The surface that this 63-residue minibinder covered on its target, a polyketide cyclase / dehydrase and lipid transport protein from Pseudonocardiaceae, consisted mainly of an exposed β-strand, the loops at either end of it and a neighbouring helix rich in charged residues. All structures and binding outcomes described here were predicted by computation, and none was measured in an experiment.

Target sequence: MAAWPTLDRDQQGEKIEELTSTVLAALPADWQRLEIEYRQVGKHIDVRTGLTGENGETEVWEPPVEAWHRFQDLRGGMYREGEGTWFAARYVLDGPEHFTMQYSDEHEPAFREPLGSQDVAIEQHRFPRDEAHMPDWYRDALTATAAA

Starting binder sequence: MKPRAFIKGPHPVERVIVPKNKKGNYVLFLLPKSWRVIVFIKPNSTRTIEFQGDPITIKLKED

Predicted structure:
Amino acid sequence: MAAWPTLDRDQQGEKIEELTSTVLAALPADWQRLEIEYRQVGKHIDVRTGLTGENGETEVWEPPVEAWHRFQDLRGGMYREGEGTWFAARYVLDGPEHFTMQYSDEHEPAFREPLGSQDVAIEQHRFPRDEAHMPDWYRDALTATAAA
Amino acid sequence: MKPRAFIKGPHPVERVIVPKNKKGNYVLFLLPKSWRVIVFIKPNSTRTIEFQGDPITIKLKED
């Protein structure tokens, strides 16, 4: 069984700094603000980017592939037995040393496309949650999969 | 060294302050309900971030 390397709070911070270094090295010179949203349940992944330049215009920006690896590292490393992991992350960078990361552990992610019928079951297999840690939308989806 | 973080915003939050990293910044975990917000902040500084469309102002003091 492949184990996700567990990340404590210091290590989570280090991963966010690695993400920041990766994107800073690739950003165009006129950048002002980068926002990255990463949403995942099971095999369903929905990512969005927004890069705002000095002209105030925001455009889609493709980060280096290593940035996506950092989100995956964080998602696996932040799993805790019986508690699952987060479903959505929002990264905001608005200065070389001004960045934040926000994780949603319980809210149903605002996916652009509906989840596949098996995605919550796959999520539950990969990152199991005890019932006490299942939000209603997650439990309902898992129950519906079993009944089908 | 005993850092304290003062949080102003419309959301009630708990906080956990991680010891300073190698760059001398604190890593602050803000824990509003069902969320985790991670902020990097210099000692004795103020930051304003956006959470769910609302500003959150963080003032970190290091005595």

In the starting model, binder residues S34, R36 and I38 formed backbone hydrogen bonds with target D105, Y103 and M101, pairing the binder's fourth strand with the target's strand. The binder's second and third strands faced the target helix from R9 to E17, while its fifth strand reached target H98, T100 and Q102. Each mutant was made from, and compared with, the current lead, meaning the best binder up to that point.

## Mutant 1: position 47

Changing R to L at position 47 made the modelled interaction much weaker. In the binder's fifth strand, R47 had rested against target H98. Leucine is shorter and cannot hydrogen bond through its side chain, which may suit this polar patch poorly, but the mutant could not be placed reliably on the target.

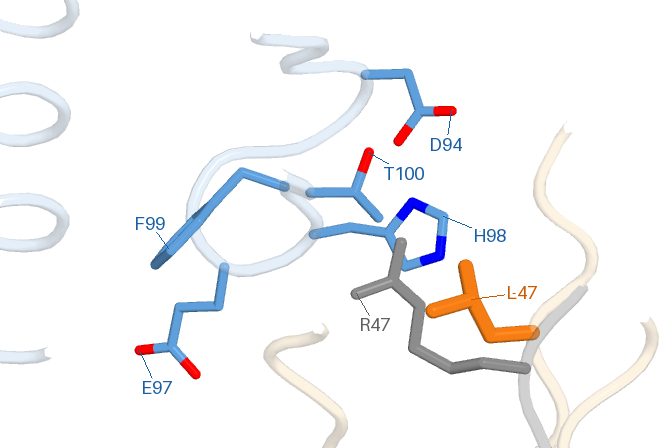
R to L at position 47, with the old side chain gray, the new one orange and target D94, E97, H98, F99 and T100 blue. Each close-up shows one of several predicted models, with close polar atoms joined by dashes; a bond that most other predictions lack is treated as absent in the text.

## Mutant 2: position 39

Predicted affinity decreased with V to N at position 39. This fourth-strand valine had packed against target T100. No dependable complex emerged, though asparagine plausibly cost both that nonpolar contact and valine's preference for a strand conformation.

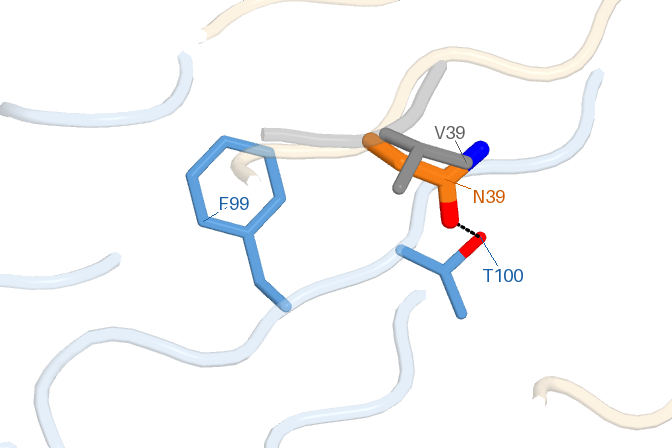
V to N at position 39, beside target F99 and T100.

## Mutant 3: positions 16 and 50

Together, V to W at position 16 and E to N at position 50 sharply decreased predicted affinity. Binder V16 had touched target R9, and binder E50 had formed salt bridges with target R33 and R90. Losing that negative charge or crowding the helix with tryptophan could each have been responsible; the mutant's placement was too uncertain to tell.

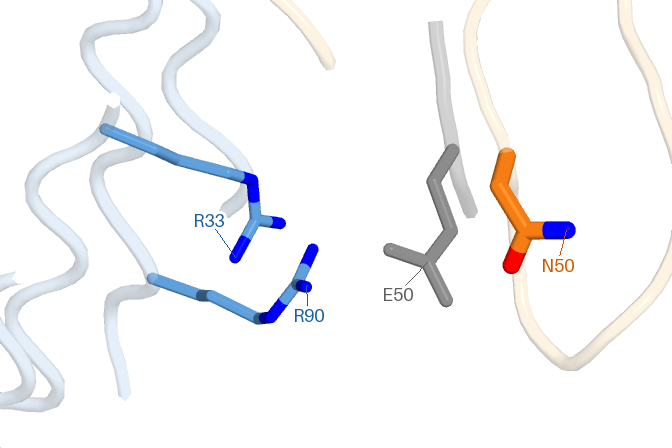
E to N at position 50, with target R33 and R90.

## Mutant 4: positions 40 and 47

The modelled interaction became far weaker with F to W at position 40 and R to S at position 47. Binder F40 had fitted between target G13, I16 and E17 on the helix and F99 on the strand. Tryptophan may have been too large there, and serine too short to replace arginine against target H98, but there was no trustworthy structure to check either idea.

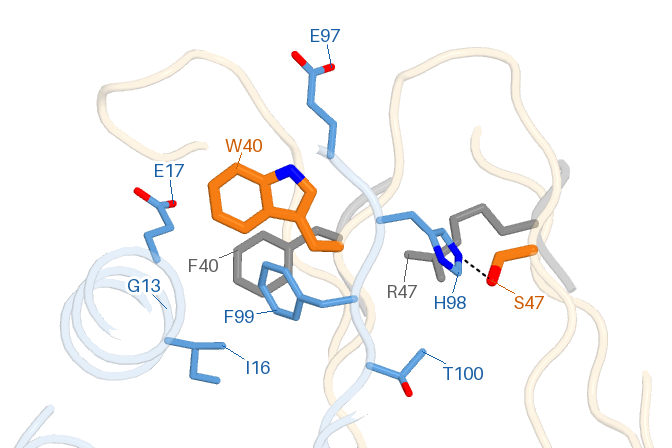
F to W at position 40 and R to S at position 47, near target G13, I16, E17, H98 and F99.

## Mutant 5: position 23

A change of K to D at position 23 produced a large decrease in predicted affinity. This binder loop lysine had only grazed target E17, and the mutant had no well-defined binding position. So light a contact hardly explained the loss, although an aspartate might have been repelled by the acidic surface nearby.

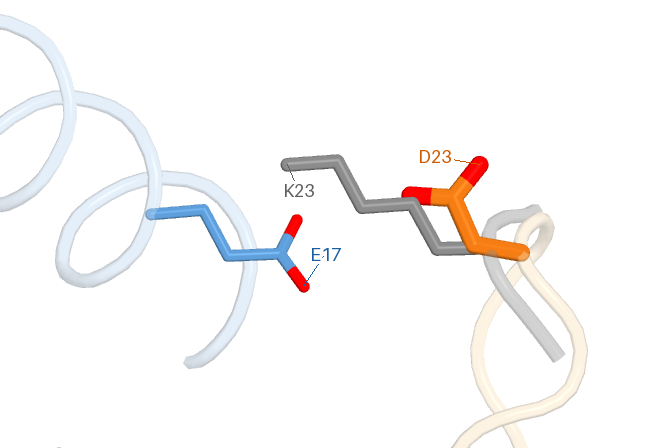
K to D at position 23, near target E17.

## Mutant 6: positions 35 and 47

Combining W to L at position 35 with R to Y at position 47 greatly weakened the modelled interaction. Binder W35 had lain against target Y103, S104 and H107, also hydrogen bonding to H107. Leucine offers less surface and no side-chain donor, while tyrosine removed the positive charge beside target H98. Either could have mattered, and the new contacts remained uncertain.

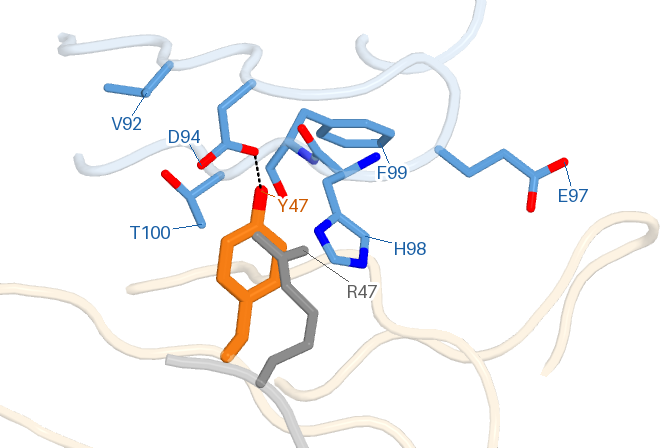
R to Y at position 47, with target D94, E97, H98 and T100.

## Mutant 7: positions 18 and 38

With V to F at position 18 and I to S at position 38, predicted affinity decreased. Binder V18 had touched target R9 and D10, whereas phenylalanine found no lasting partner. Binder S38 kept the backbone bond to target M101 but lost isoleucine's packing against I16 and Y103, and binder F40 lost contact with the helix. Reduced nonpolar packing probably outweighed the gains, which included a salt bridge from binder R47 to target D94.

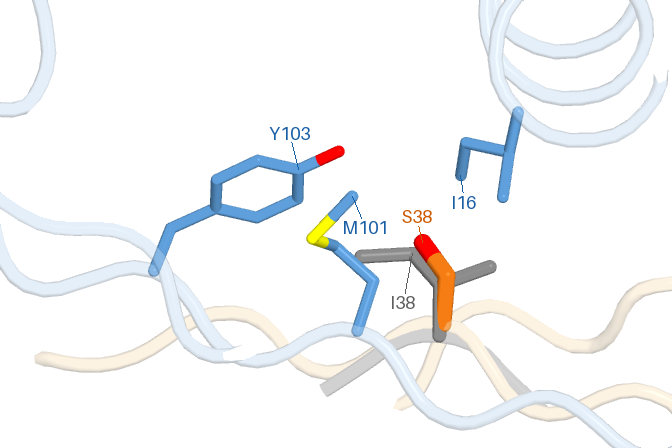
I to S at position 38, among target I16, M101 and Y103.

## Mutant 8: position 39

The mutation V to Q at position 39 weakened the modelled interaction. Glutamine, like asparagine before it, left the binder without a reliable placement. Two amides of different lengths faring alike suggested that a compact, β-branched, nonpolar residue was the better neighbour for target T100.

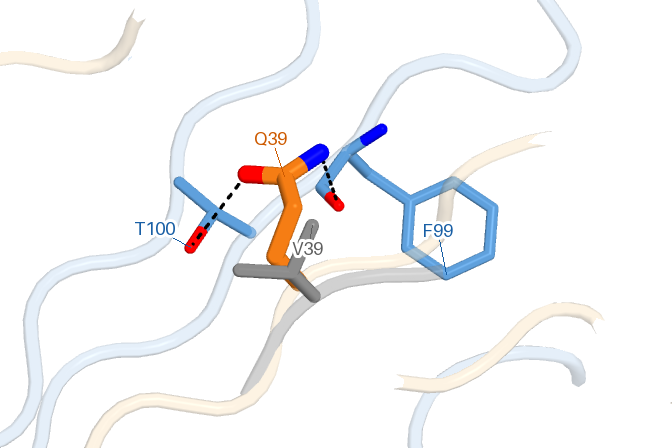
V to Q at position 39, beside target F99 and T100.

## Mutant 9: position 33

Predicted affinity fell after a change of K to Y at position 33. Neither residue made a consistent contact with the target from this binder loop, so the contacts did not explain the result.

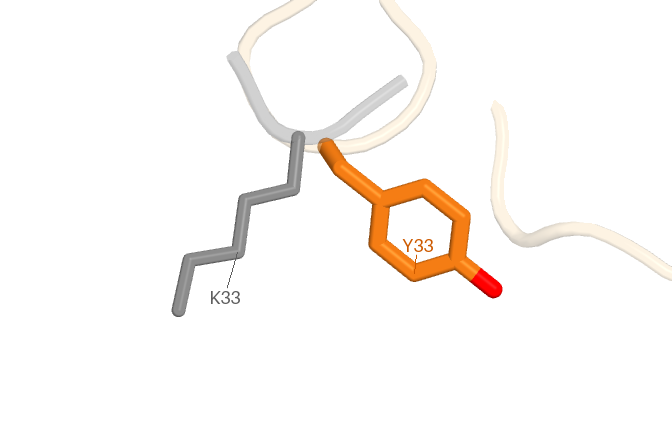
K to Y at position 33, with no target residue close enough to show.

## Mutant 10: positions 35 and 47

Pairing W to S at position 35 with R to H at position 47 gave a weaker modelled interaction. The complex was poorly defined, but serine was unlikely to cover target Y103, S104 and H107 as tryptophan had. Histidine also lacks arginine's reach and dependable charge, so the loss could not be assigned to either mutation.

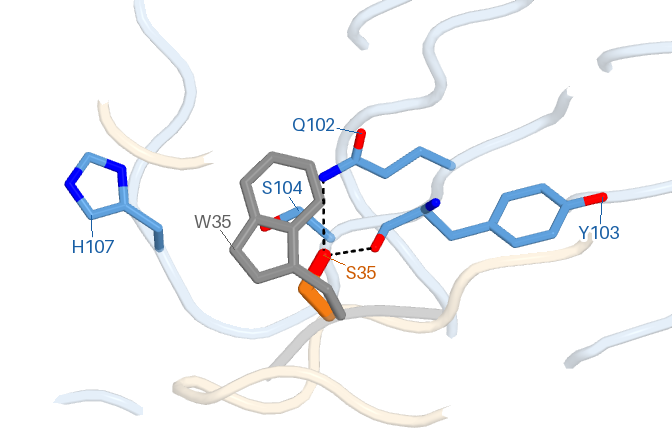
W to S at position 35, with target Q102, Y103, S104 and H107.

## Mutant 11: position 19

Changing P to E at position 19 increased predicted affinity. The proline, in the binder's second strand, had only brushed target D10. Glutamate lay against target R9 and formed a salt bridge with it, apparently outweighing the like charge of D10 nearby. Removing proline may also have made the strand more regular. This mutant became the current lead, and E19 was carried forward.

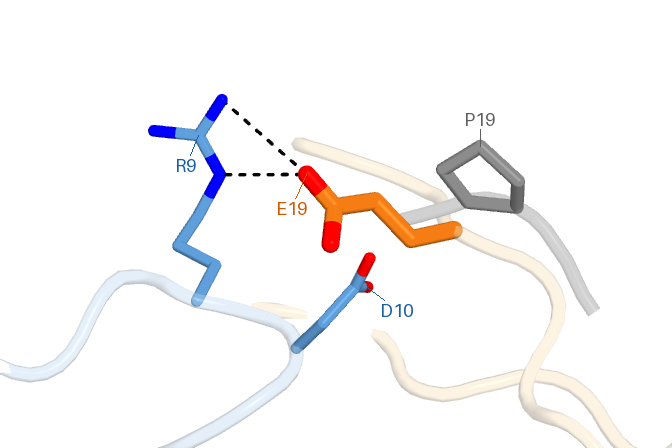
P to E at position 19, beside target R9 and D10.

## Mutant 12: positions 29 and 35

The combination of F to K at position 29 and W to R at position 35 left the modelled interaction much weaker. In the current lead, binder F29 had no persistent target contact, while W35 still covered target Y103, S104 and H107. No credible arrangement was found for the mutant. Possible causes included losing the tryptophan ring and placing a lysine near target R9.

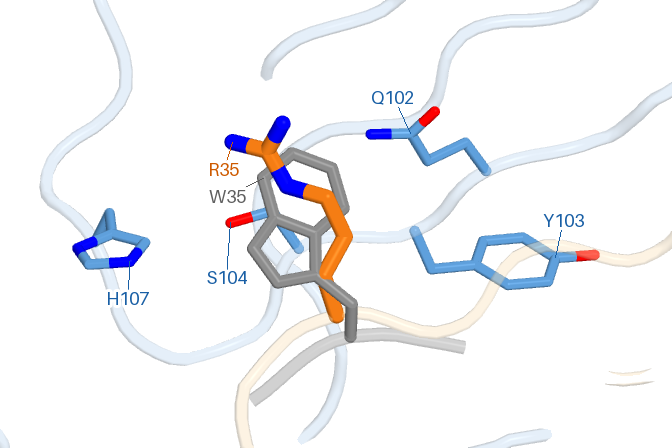
W to R at position 35, near target Y103, S104 and H107.

## Mutant 13: position 36

Predicted affinity decreased with R to K at position 36. Lysine retained the backbone bond and packing with target Y103, and added contacts with target Q12 and M78, but lost the salt bridge to D105. Positive charge alone therefore seemed insufficient; arginine's longer reach and broad guanidinium group probably suited that aspartate better.

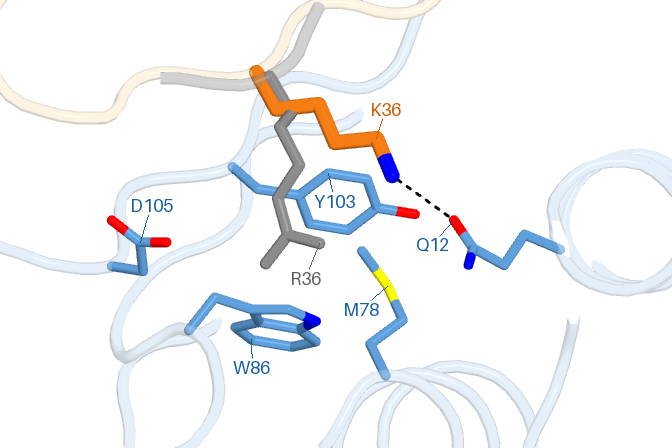
R to K at position 36, among target Q12, M78, W86, Y103 and D105.

## Mutant 14: positions 21 and 36

Introducing N to K at position 21 and R to F at position 36 caused a steep decrease in predicted affinity. Binder N21 had hydrogen bonded to target E17, and binder R36 had paired with target D105. Phenylalanine cannot form that salt bridge, a plausible cost, although without a reliable complex or a separate test the lysine's role stayed open.

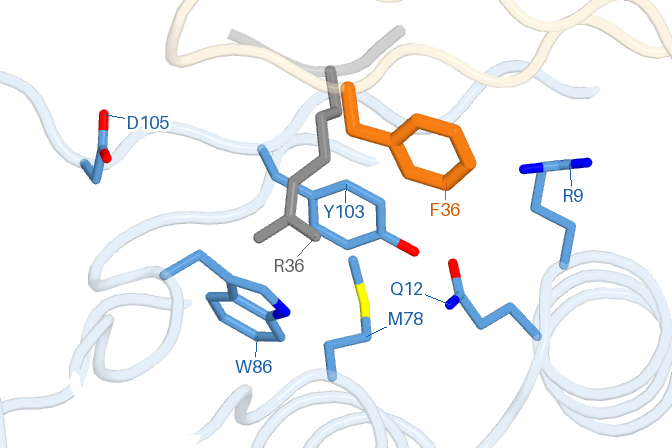
R to F at position 36, with target R9, Q12, M78, W86, Y103 and D105.

## Mutant 15: position 35

On its own, W to M at position 35 made the modelled interaction far weaker. Methionine maintained none of tryptophan's contacts with target Y103, S104 and H107. Hydrogen bonds from binder S34 to target D105 and from binder N21 to target E17 also disappeared, while new contacts arose at target E97 and H98. This single mutation suggested that the broad indole ring anchored the binder in a way a flexible nonpolar chain could not.

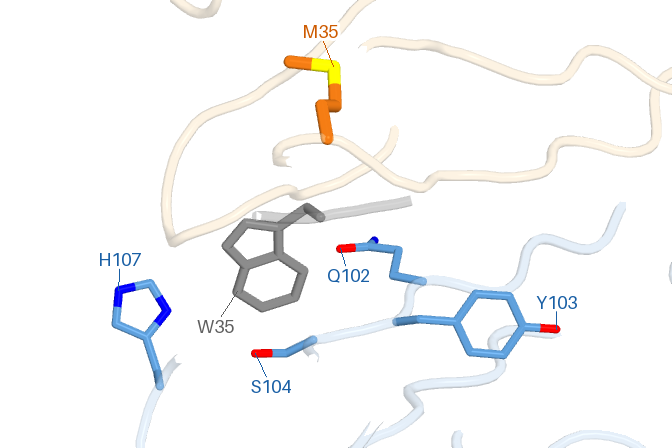
W to M at position 35, beside target Q102, Y103, S104 and H107.

## Mutant 16: position 29

A change of F to Y at position 29 lowered predicted affinity. Unlike the current lead's phenylalanine, tyrosine packed against target R9 and hydrogen bonded to its backbone. However, binder S34 lost its backbone bond to target D105, so the local gain may have come at the expense of strand pairing.

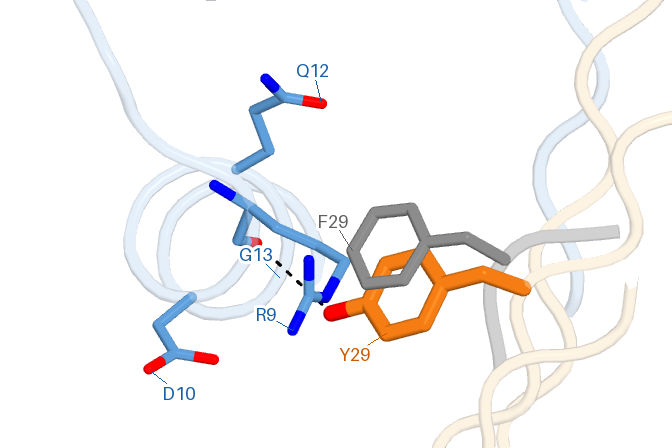
F to Y at position 29, facing target R9, D10, Q12 and G13.

## Mutant 17: positions 19 and 42

Predicted affinity was essentially unchanged by E to D at position 19 with K to R at position 42. Aspartate kept the salt bridge to target R9, though not the packing, and remained near target D10. Binder position 42 exchanged a salt bridge with target E97 for a hydrogen bond to H98. The effects may have been small or offsetting, and neither mutation was kept.

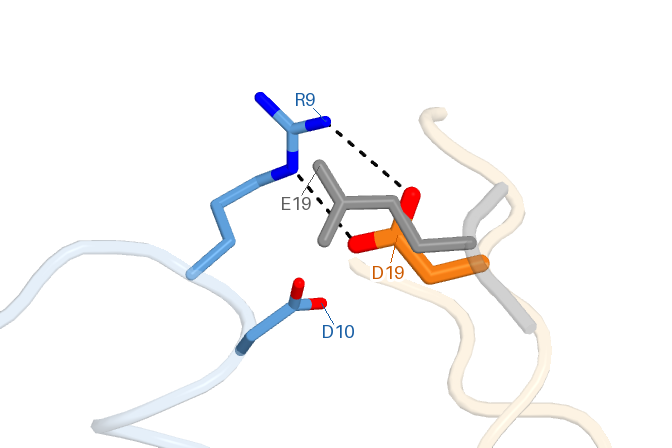
E to D at position 19, beside target R9 and D10.

## Mutant 18: positions 27 and 37

With V to I at position 27 and V to I at position 37, the modelled interaction became stronger. In the binder's third strand, V27 had made no regular target contact, whereas I27 reached target G13, E17 and F99. Binder I37 lay against target Q102, as valine had. The added packing made position 27 the likelier contributor, but neither mutation was tested alone.

Elsewhere, binder F40 gained contact with target H98, and binder R47 a hydrogen bond to target T100. Binder E19 and V39 stopped packing against target R9 and T100, respectively, and binder K42 lost its salt bridge to target E97. Both mutations were kept.

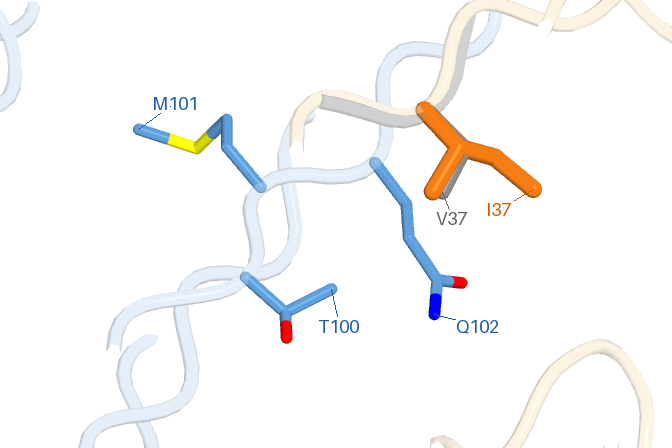
V to I at position 37, with target T100, M101 and Q102.

## The final design and the target's preferences

Mutant 18 was the best design overall, with a predicted affinity far above that of the starting binder. It carried P to E at position 19 and V to I at positions 27 and 37.

Final binder sequence: MKPRAFIKGPHPVERVIVEKNKKGNYILFLLPKSWRIIVFIKPNSTRTIEFQGDPITIKLKED

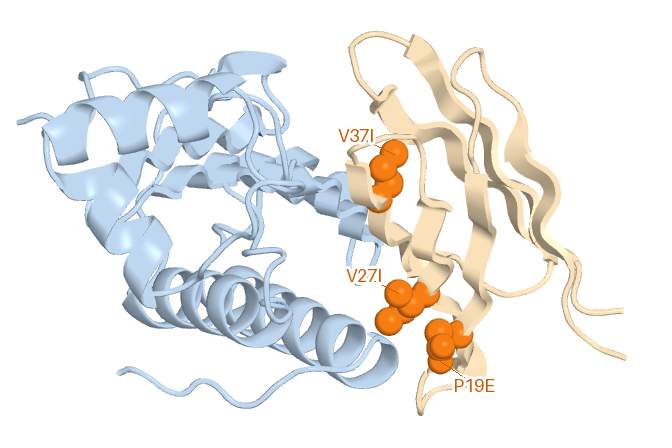
The final complex, with the target pale blue, the binder pale orange and side chains that differ from the start shown as orange spheres.

The predictions favored a binder strand paired with the target's, through backbone bonds from binder R36, I38 and F40 to target Y103, M101 and F99. Single mutations gave the clearest support to tryptophan at position 35, over target Y103, S104 and H107, and to arginine at position 47, which in the final model engaged target D94, H98, F99 and T100. They also favored arginine over lysine at position 36, opposite target D105, and valine over polar amides at position 39.

Along the target helix, the models preferred an acidic residue at binder position 19 to meet target R9, and lysine over aspartate at position 23, which ultimately paired with target E97 in the adjacent loop. Support for isoleucine at positions 27, 37 and 38, phenylalanine at 40 and glutamate at 50 was less direct, coming from paired mutations.

The predictions argued against replacing binder W35 or R47, adding negative charge at position 23, making positions 38 and 39 polar, or putting tyrosine at 29 or 33. They favored charge pairing and modest extra packing against the helix, provided that the contacts along the target's strand were largely preserved.